# A minibinder against MobA

A valine at the end of a helix is the most distinctive residue of this site on MobA, the molybdopterin-guanine dinucleotide biosynthesis protein from Actinomycetes. Several side chains of a 67-residue minibinder gather around it. All structures and binding outcomes described here come from computation rather than measurement.

Target sequence: MVTGLLLAAGAGSRMGMPKALVPGWLPGAVAALRDGGCVRVVVVLGARAEEARALVPHEAAVVVAEDWAAGMSHTLRAGLVALEVGDAPAALVHLVDLPDVTADVVRRVLGVGVGPEVLARATYDGRPGHPVLLGRTHWTGVIAEADGDRGARGYLASRDVTAVECGDLATGQDVDSADSR

Starting binder sequence: MSFNARLDFTGFSPEEEERFERLARRLYEAFAKKPGEVDPEFERTFQERALNFAKAFKQAWDAFFGQ

Structure prediction before any mutation:
């Protein structure tokens, strides 16, 4: 049974507020993960975590990444370490700033299989994006190799990652500036 | 255990300690490029990382199994 891992720790400097505090984004992302097939959702918070915690739906677990300011790799590491407590065979890594990624995208990505060795990611008209499906056997490697604000990109670059085309369902485009339309 | 981690488990039960120590050993090996070679800067850096990992682990443990 897959656990959704929602990364929502960033300060949102270009937006002028943490993205976790944008109305609707956190609950919407949790709902997409749940309705798409994740049996548990873990939300990783950081910037203004006490305020953001109030927006996390009751059914989702919260982890605060103490070193969130050091970049997305630190947020991802904290999330994957948190998941090692349980027994989920895979994690579906999602970002809070992708509001047009729906449960249909989540469902399609999970449809490739959720075994402990799976590596898959959503693509949008061929552009790699989120969510990213990481089988449990990859978690310690991702934790060790994650770099800066690239997240799991370095780990995935040298491996066979199943591309799950989702451009018919969403843009998969992050929202982090006034220029994003 | 040979990586000589002096982890402070304030607030951990014995079960939490055992589970986290096993994870920390796997992570130490994954971060280290060669088993048996000791880099003092790596050792210090890993200890700092492990503290943050322990905090995340404890929060998840409490959320999954606690109140």

The binder's first helix lies against target Glu84, Thr140, Ile143 and Ala144. Its second runs from target Asp67, past Arg77 and Val81, to that valine, Val85. Replacements always refer to the binder, and each variant is made from and compared with the running best, initially the starting design.

## The hydrophobic faces of the two helices

Leu27Phe/Asn52Leu/Phe57Val/Phe64Met is expected to be a much weaker binder. The original residues contact target Thr140 and Ile143 (Leu27), Asp67 (Asn52), Val85 (Phe57), and Arg40, Val42, Val85 and Gly86 (Phe64). The variant has no reliable placement. Losing two aromatic rings near Val85 may matter, but no replacement is isolated, and the start remains the running best.

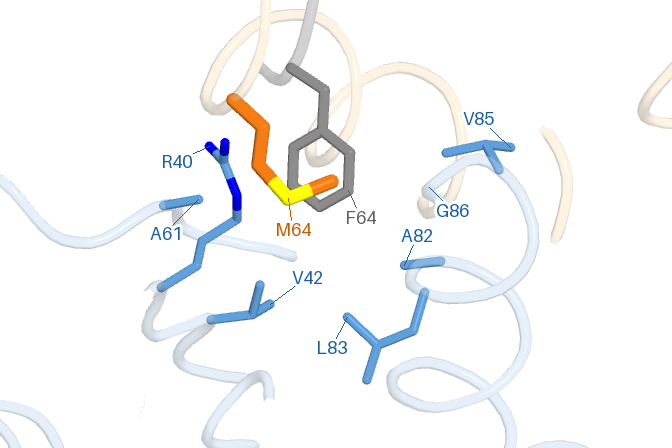
Phe64Met near target Arg40, Val42, Val85 and Gly86, with the old side chain in gray, the new one in orange and target residues in blue. Throughout, dashed lines are the polar contacts of just the one model drawn; only those that persist from model to model count as bonds in the text.

Arg26Lys/Leu27Phe/Phe53Leu/Phe57Leu is predicted to impair binding severely and is dropped. Binder Arg26 normally forms a salt bridge with target Glu84, while Phe53 rests on target Arg77, Val81 and Ile143. Lysine keeps the charge but alters its reach, and the other replacements reshape the hydrophobic face. With no dependable model of the complex, their effects cannot be separated.

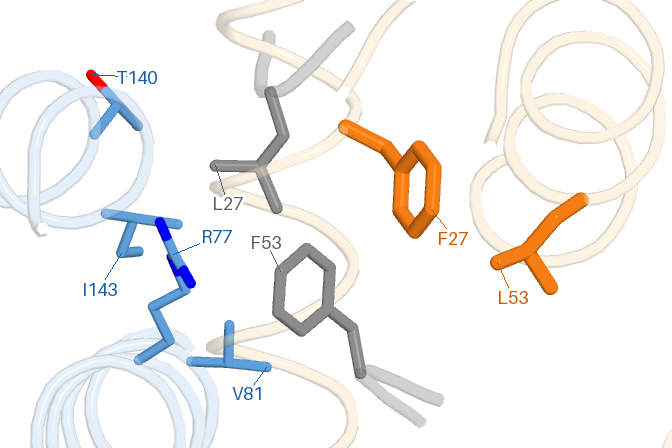
Leu27Phe and Phe53Leu overlaid on the earlier pose, with target Arg77, Val81, Thr140 and Ile143.

Ala30Leu alone is expected to reduce affinity sharply. The binder's alanine sits against target Thr140, whereas the leucine variant finds no convincing position and is discarded. The helix probably approaches too closely here to admit a larger side chain.

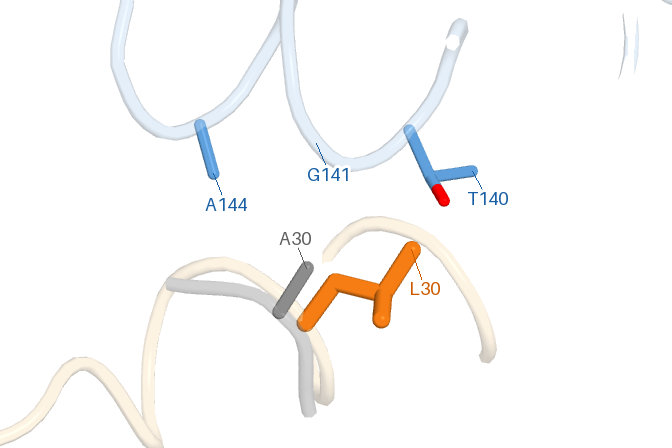
Ala30Leu overlaid on the earlier pose, beside target Thr140, Gly141 and Ala144.

## The polar patch and the middle of the second helix

With Asn52His, the design is expected to be a far weaker binder, so the start is retained. Binder Asn52 contacts Asp67 in a target loop. Histidine is also polar, though bulkier, and leaves the binder's placement uncertain. The contacts do not explain so large an effect.

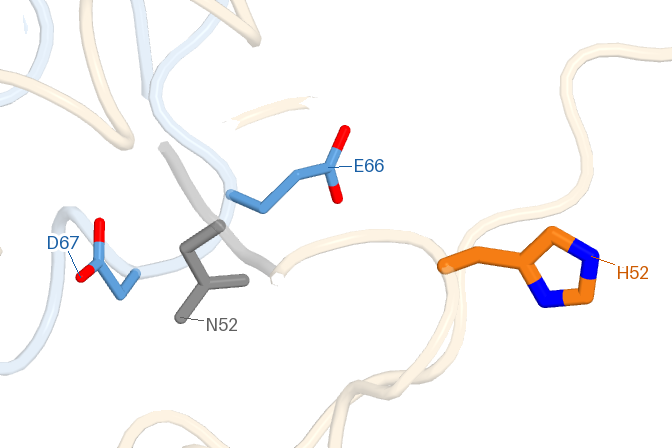
Asn52His overlaid on the earlier pose, next to target Glu66 and Asp67.

Arg49Glu/Asn52His/Phe53Leu/Phe57Tyr is predicted to improve binding and becomes the running best. Binder Arg49 has no lasting target contact, but Glu49 forms a salt bridge with target Arg77 and a hydrogen bond to His74, despite the like charge of nearby Asp67. Binder Tyr57 extends the old Val85 contact to target Val81 and Glu84, and binder Lys55 gains a salt bridge with target Glu66. Leu53 keeps target Arg77 and Val81 but gives up Ile143.

Better charge pairing and broader packing plausibly contribute, though no single replacement can be credited. Binder His52 still contacts target Asp67, and its acceptance here suggests that its effect depends on its neighbors.

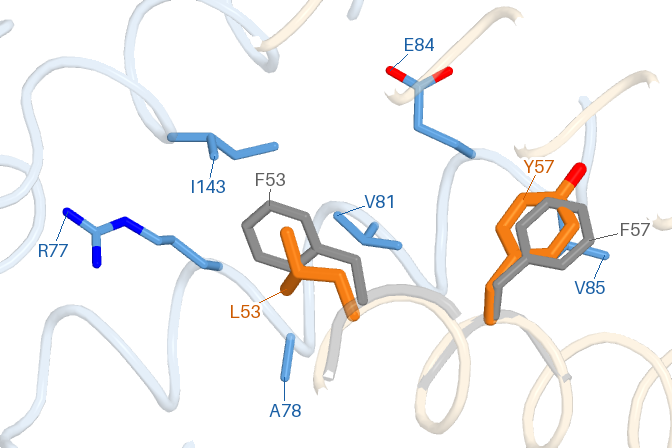
Phe53Leu and Phe57Tyr with target Arg77, Val81, Glu84, Val85 and Ile143.

## The aromatic contacts at Val85 and Ile143

Trp61His is expected to reduce affinity greatly and is not kept. The tryptophan lies against target Val85, which the smaller, more polar histidine only grazes. The binder shifts, with its Tyr57 leaving target Val81 and Glu84 and its Phe64 leaving Gly86. The broad indole ring therefore seems to help seat the whole helix.

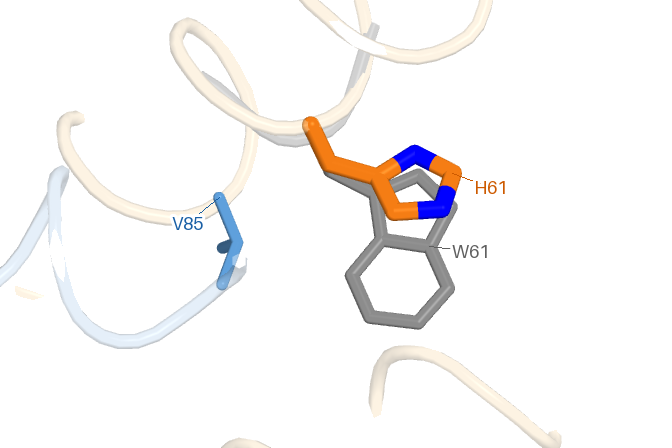
Trp61His beside target Val85.

For Arg6Lys/Lys34Val/Ala54Met/Tyr57Phe, predicted binding is essentially unchanged, and the running best stands. Binder positions 6 and 54 make no persistent target contact before or after. Val34 rests on target Ala144, which the lysine hardly reaches, and binder Arg19 gains a hydrogen bond to the target's Glu84 backbone. Phe57 retains target Val81 and Val85 but loses Glu84. The tyrosine hydroxyl may be dispensable, or the gains may offset its loss.

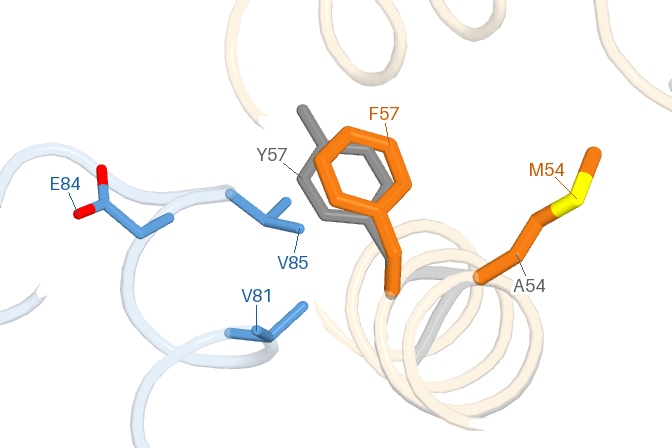
Tyr57Phe and Ala54Met, with target Val81, Glu84 and Val85.

A much weaker binder is expected from Phe31Leu, which is set aside. The phenylalanine covers target Ile143 and Ala144, and without it no stable arrangement is predicted. Leucine is hydrophobic too, so the ring's size and flat shape are probably what this patch needs.

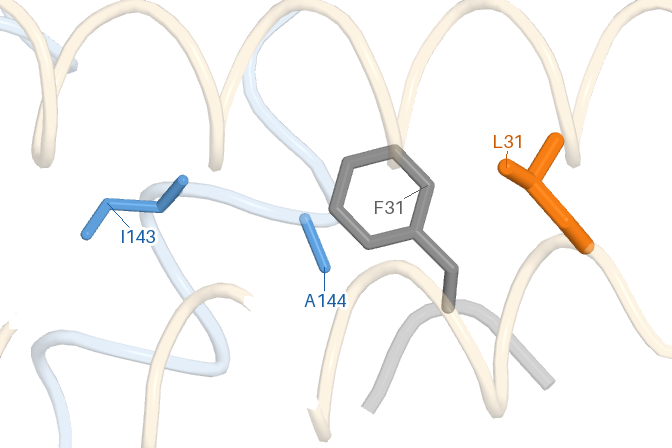
Phe31Leu overlaid on the earlier pose, with target Ile143 and Ala144.

Trp61Glu is predicted to impair binding substantially and is also dropped. A short, charged side chain replaces the ring on target Val85, and the binder's position becomes uncertain. As with histidine, the likely cost is the loss of a large nonpolar surface against the valine.

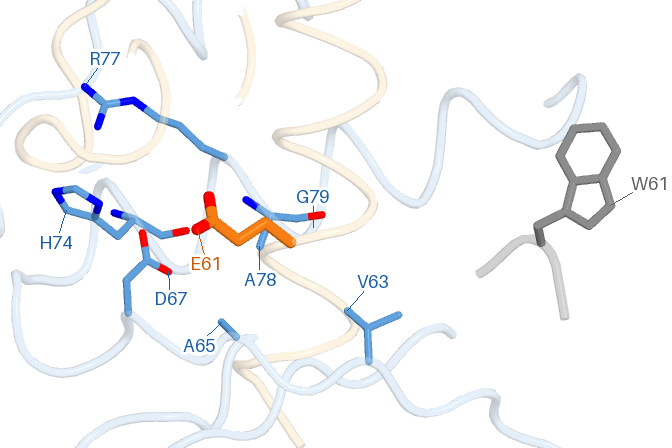
Trp61Glu overlaid on the earlier pose, with target residues including Val63, His74, Arg77 and Ala78.

## Close contacts and flanking residues

Ala30Gln/Glu49Lys/Leu53Tyr/Ala60Ile is expected to reduce affinity markedly, leaving the running best in place. The variant cannot be positioned reliably. Lysine removes the acidic partner of target Arg77 and His74, and tyrosine adds bulk where binder Leu53 meets target Arg77 and Val81. Larger residues also replace the alanines facing target Thr140 (position 30) and Ala82 and Val85 (position 60). Repulsion and crowding are both plausible causes.

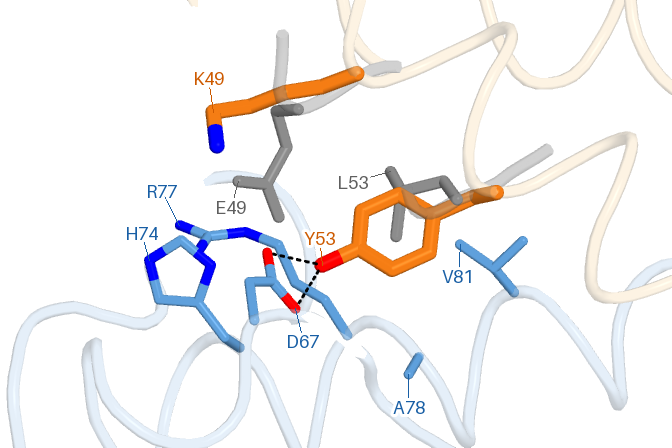
Leu53Tyr and Glu49Lys with target Asp67, His74, Arg77 and Val81.

The variant Ser2Glu/Glu43Gln/His52Asn/Phe65Asn is expected to be a far weaker binder and is not carried forward. Binder positions 2 and 43 remain without steady contacts, and Asn52 touches target Asp67 as the histidine does. Asn65, however, loses the phenylalanine's contact with target Val85. The binder moves, and its Ala30 leaves target Thr140. The missing ring is a reasonable suspect, but it is not tested alone.

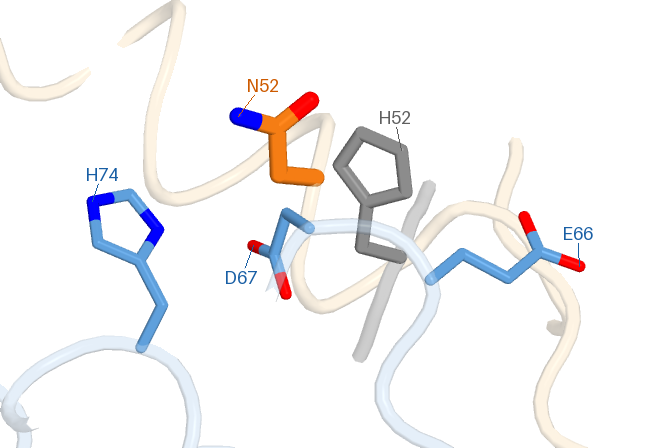
His52Asn near target Glu66, Asp67 and His74.

Leu23Asn/Leu27Gly/Ala56Tyr/Ala63Pro is predicted to impair binding severely and is discarded. No credible complex emerges. The variant removes the leucines lying on target Glu84 (position 23) and Thr140 and Ile143 (position 27), and puts a large ring where binder Ala56 meets target Ala78. Binder Ala63 only brushes target Ala61, but proline, like glycine, can destabilize a helix.

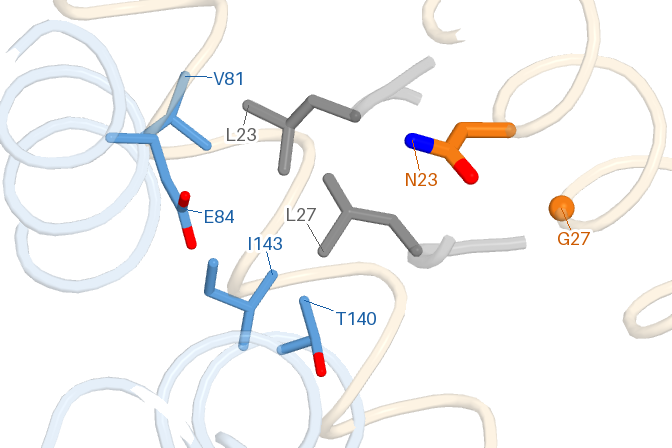
Leu23Asn and Leu27Gly overlaid on the earlier pose, with target Val81, Glu84, Thr140 and Ile143.

Leu23Met/Phe31Tyr/Lys34His/Phe65Leu is expected to reduce affinity steeply, so the running best holds. The replacements alter contacts with target Glu84, Ile143 and Val85, as well as a marginal one with Ala144, and the binder's placement is unresolved. A hydroxyl at binder position 31 may suit its nonpolar patch poorly, and leucine at 65 may cover Val85 less well. Neither explanation is isolated.

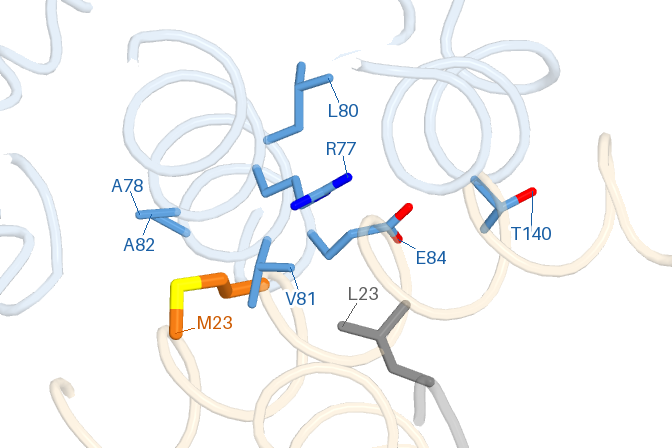
Leu23Met overlaid on the earlier pose, with target residues including Val81, Glu84 and Thr140.

Pro35Ser is expected to enhance affinity and becomes the running best. The proline, at the end of the binder's first helix, scarcely reaches target Glu145, and the serine makes no lasting target contact. Contacts do not account for the gain, although serine may relieve a backbone constraint.

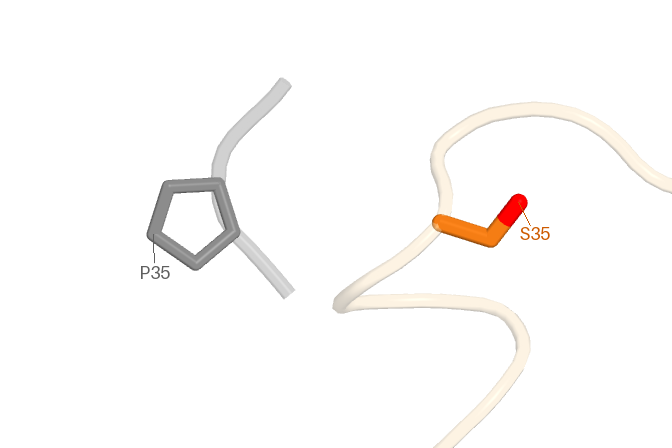
Pro35Ser with the old binder overlaid on the new pose and no target residue close enough to be drawn.

Tyr57Leu is expected to be a much weaker binder and is not kept. The tyrosine spans target Val81, Glu84 and Val85, whereas the leucine variant has no dependable placement. Since phenylalanine is tolerated here, the aromatic ring appears to matter more than the hydroxyl.

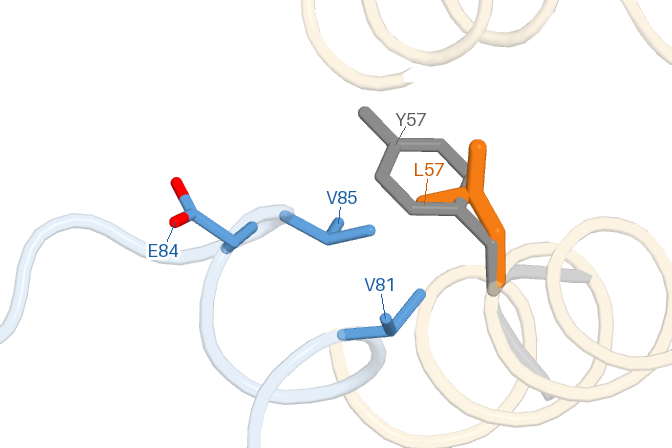
Tyr57Leu with target Val81, Glu84 and Val85.

## The assembled interface

The overall best design carries Pro35Ser/Arg49Glu/Asn52His/Phe53Leu/Phe57Tyr. It is expected to be a much stronger binder than the start, and its interface is modelled with confidence.

Final binder sequence: MSFNARLDFTGFSPEEEERFERLARRLYEAFAKKSGEVDPEFERTFQEEALHLAKAYKQAWDAFFGQ

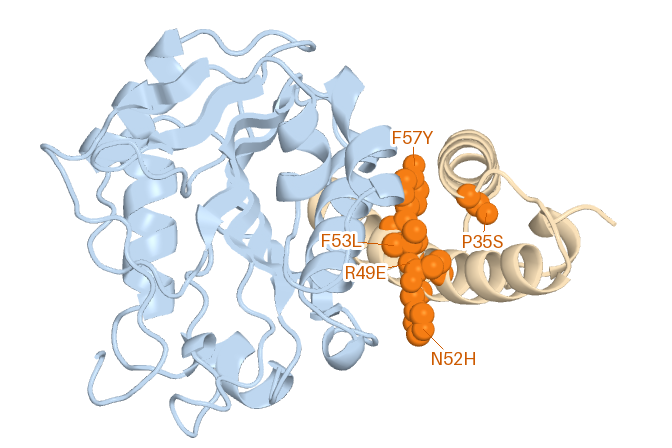
The final complex, with the target in pale blue, the binder in pale orange and side chains that differ from the start as orange spheres.

The predictions favor aromatic cover for the target's hydrophobic patches. Target Val85 calls for tryptophan at binder position 61 and tyrosine or phenylalanine at 57, while Ile143 and Ala144 call for phenylalanine at 31. Binder Phe64, Phe65, Leu23, Leu27 and Leu53 complete the packing, though none is tested alone. Close approaches favor alanine, most clearly at binder position 30 and probably at 56 and 60.

Around this core, the favored design pairs binder Glu49 with target Arg77 and His74, Lys55 with target Glu66, and Arg26 with target Glu84. Binder Arg19 and Gln59 hydrogen-bond to the target backbone. Serine is preferred to proline at position 35, and histidine at 52 is supported only alongside its accompanying replacements. Above all, the predictions argue against adding bulk opposite target Thr140, swapping the rings at binder positions 31 or 57 for leucine, or placing a smaller, polar residue at 61.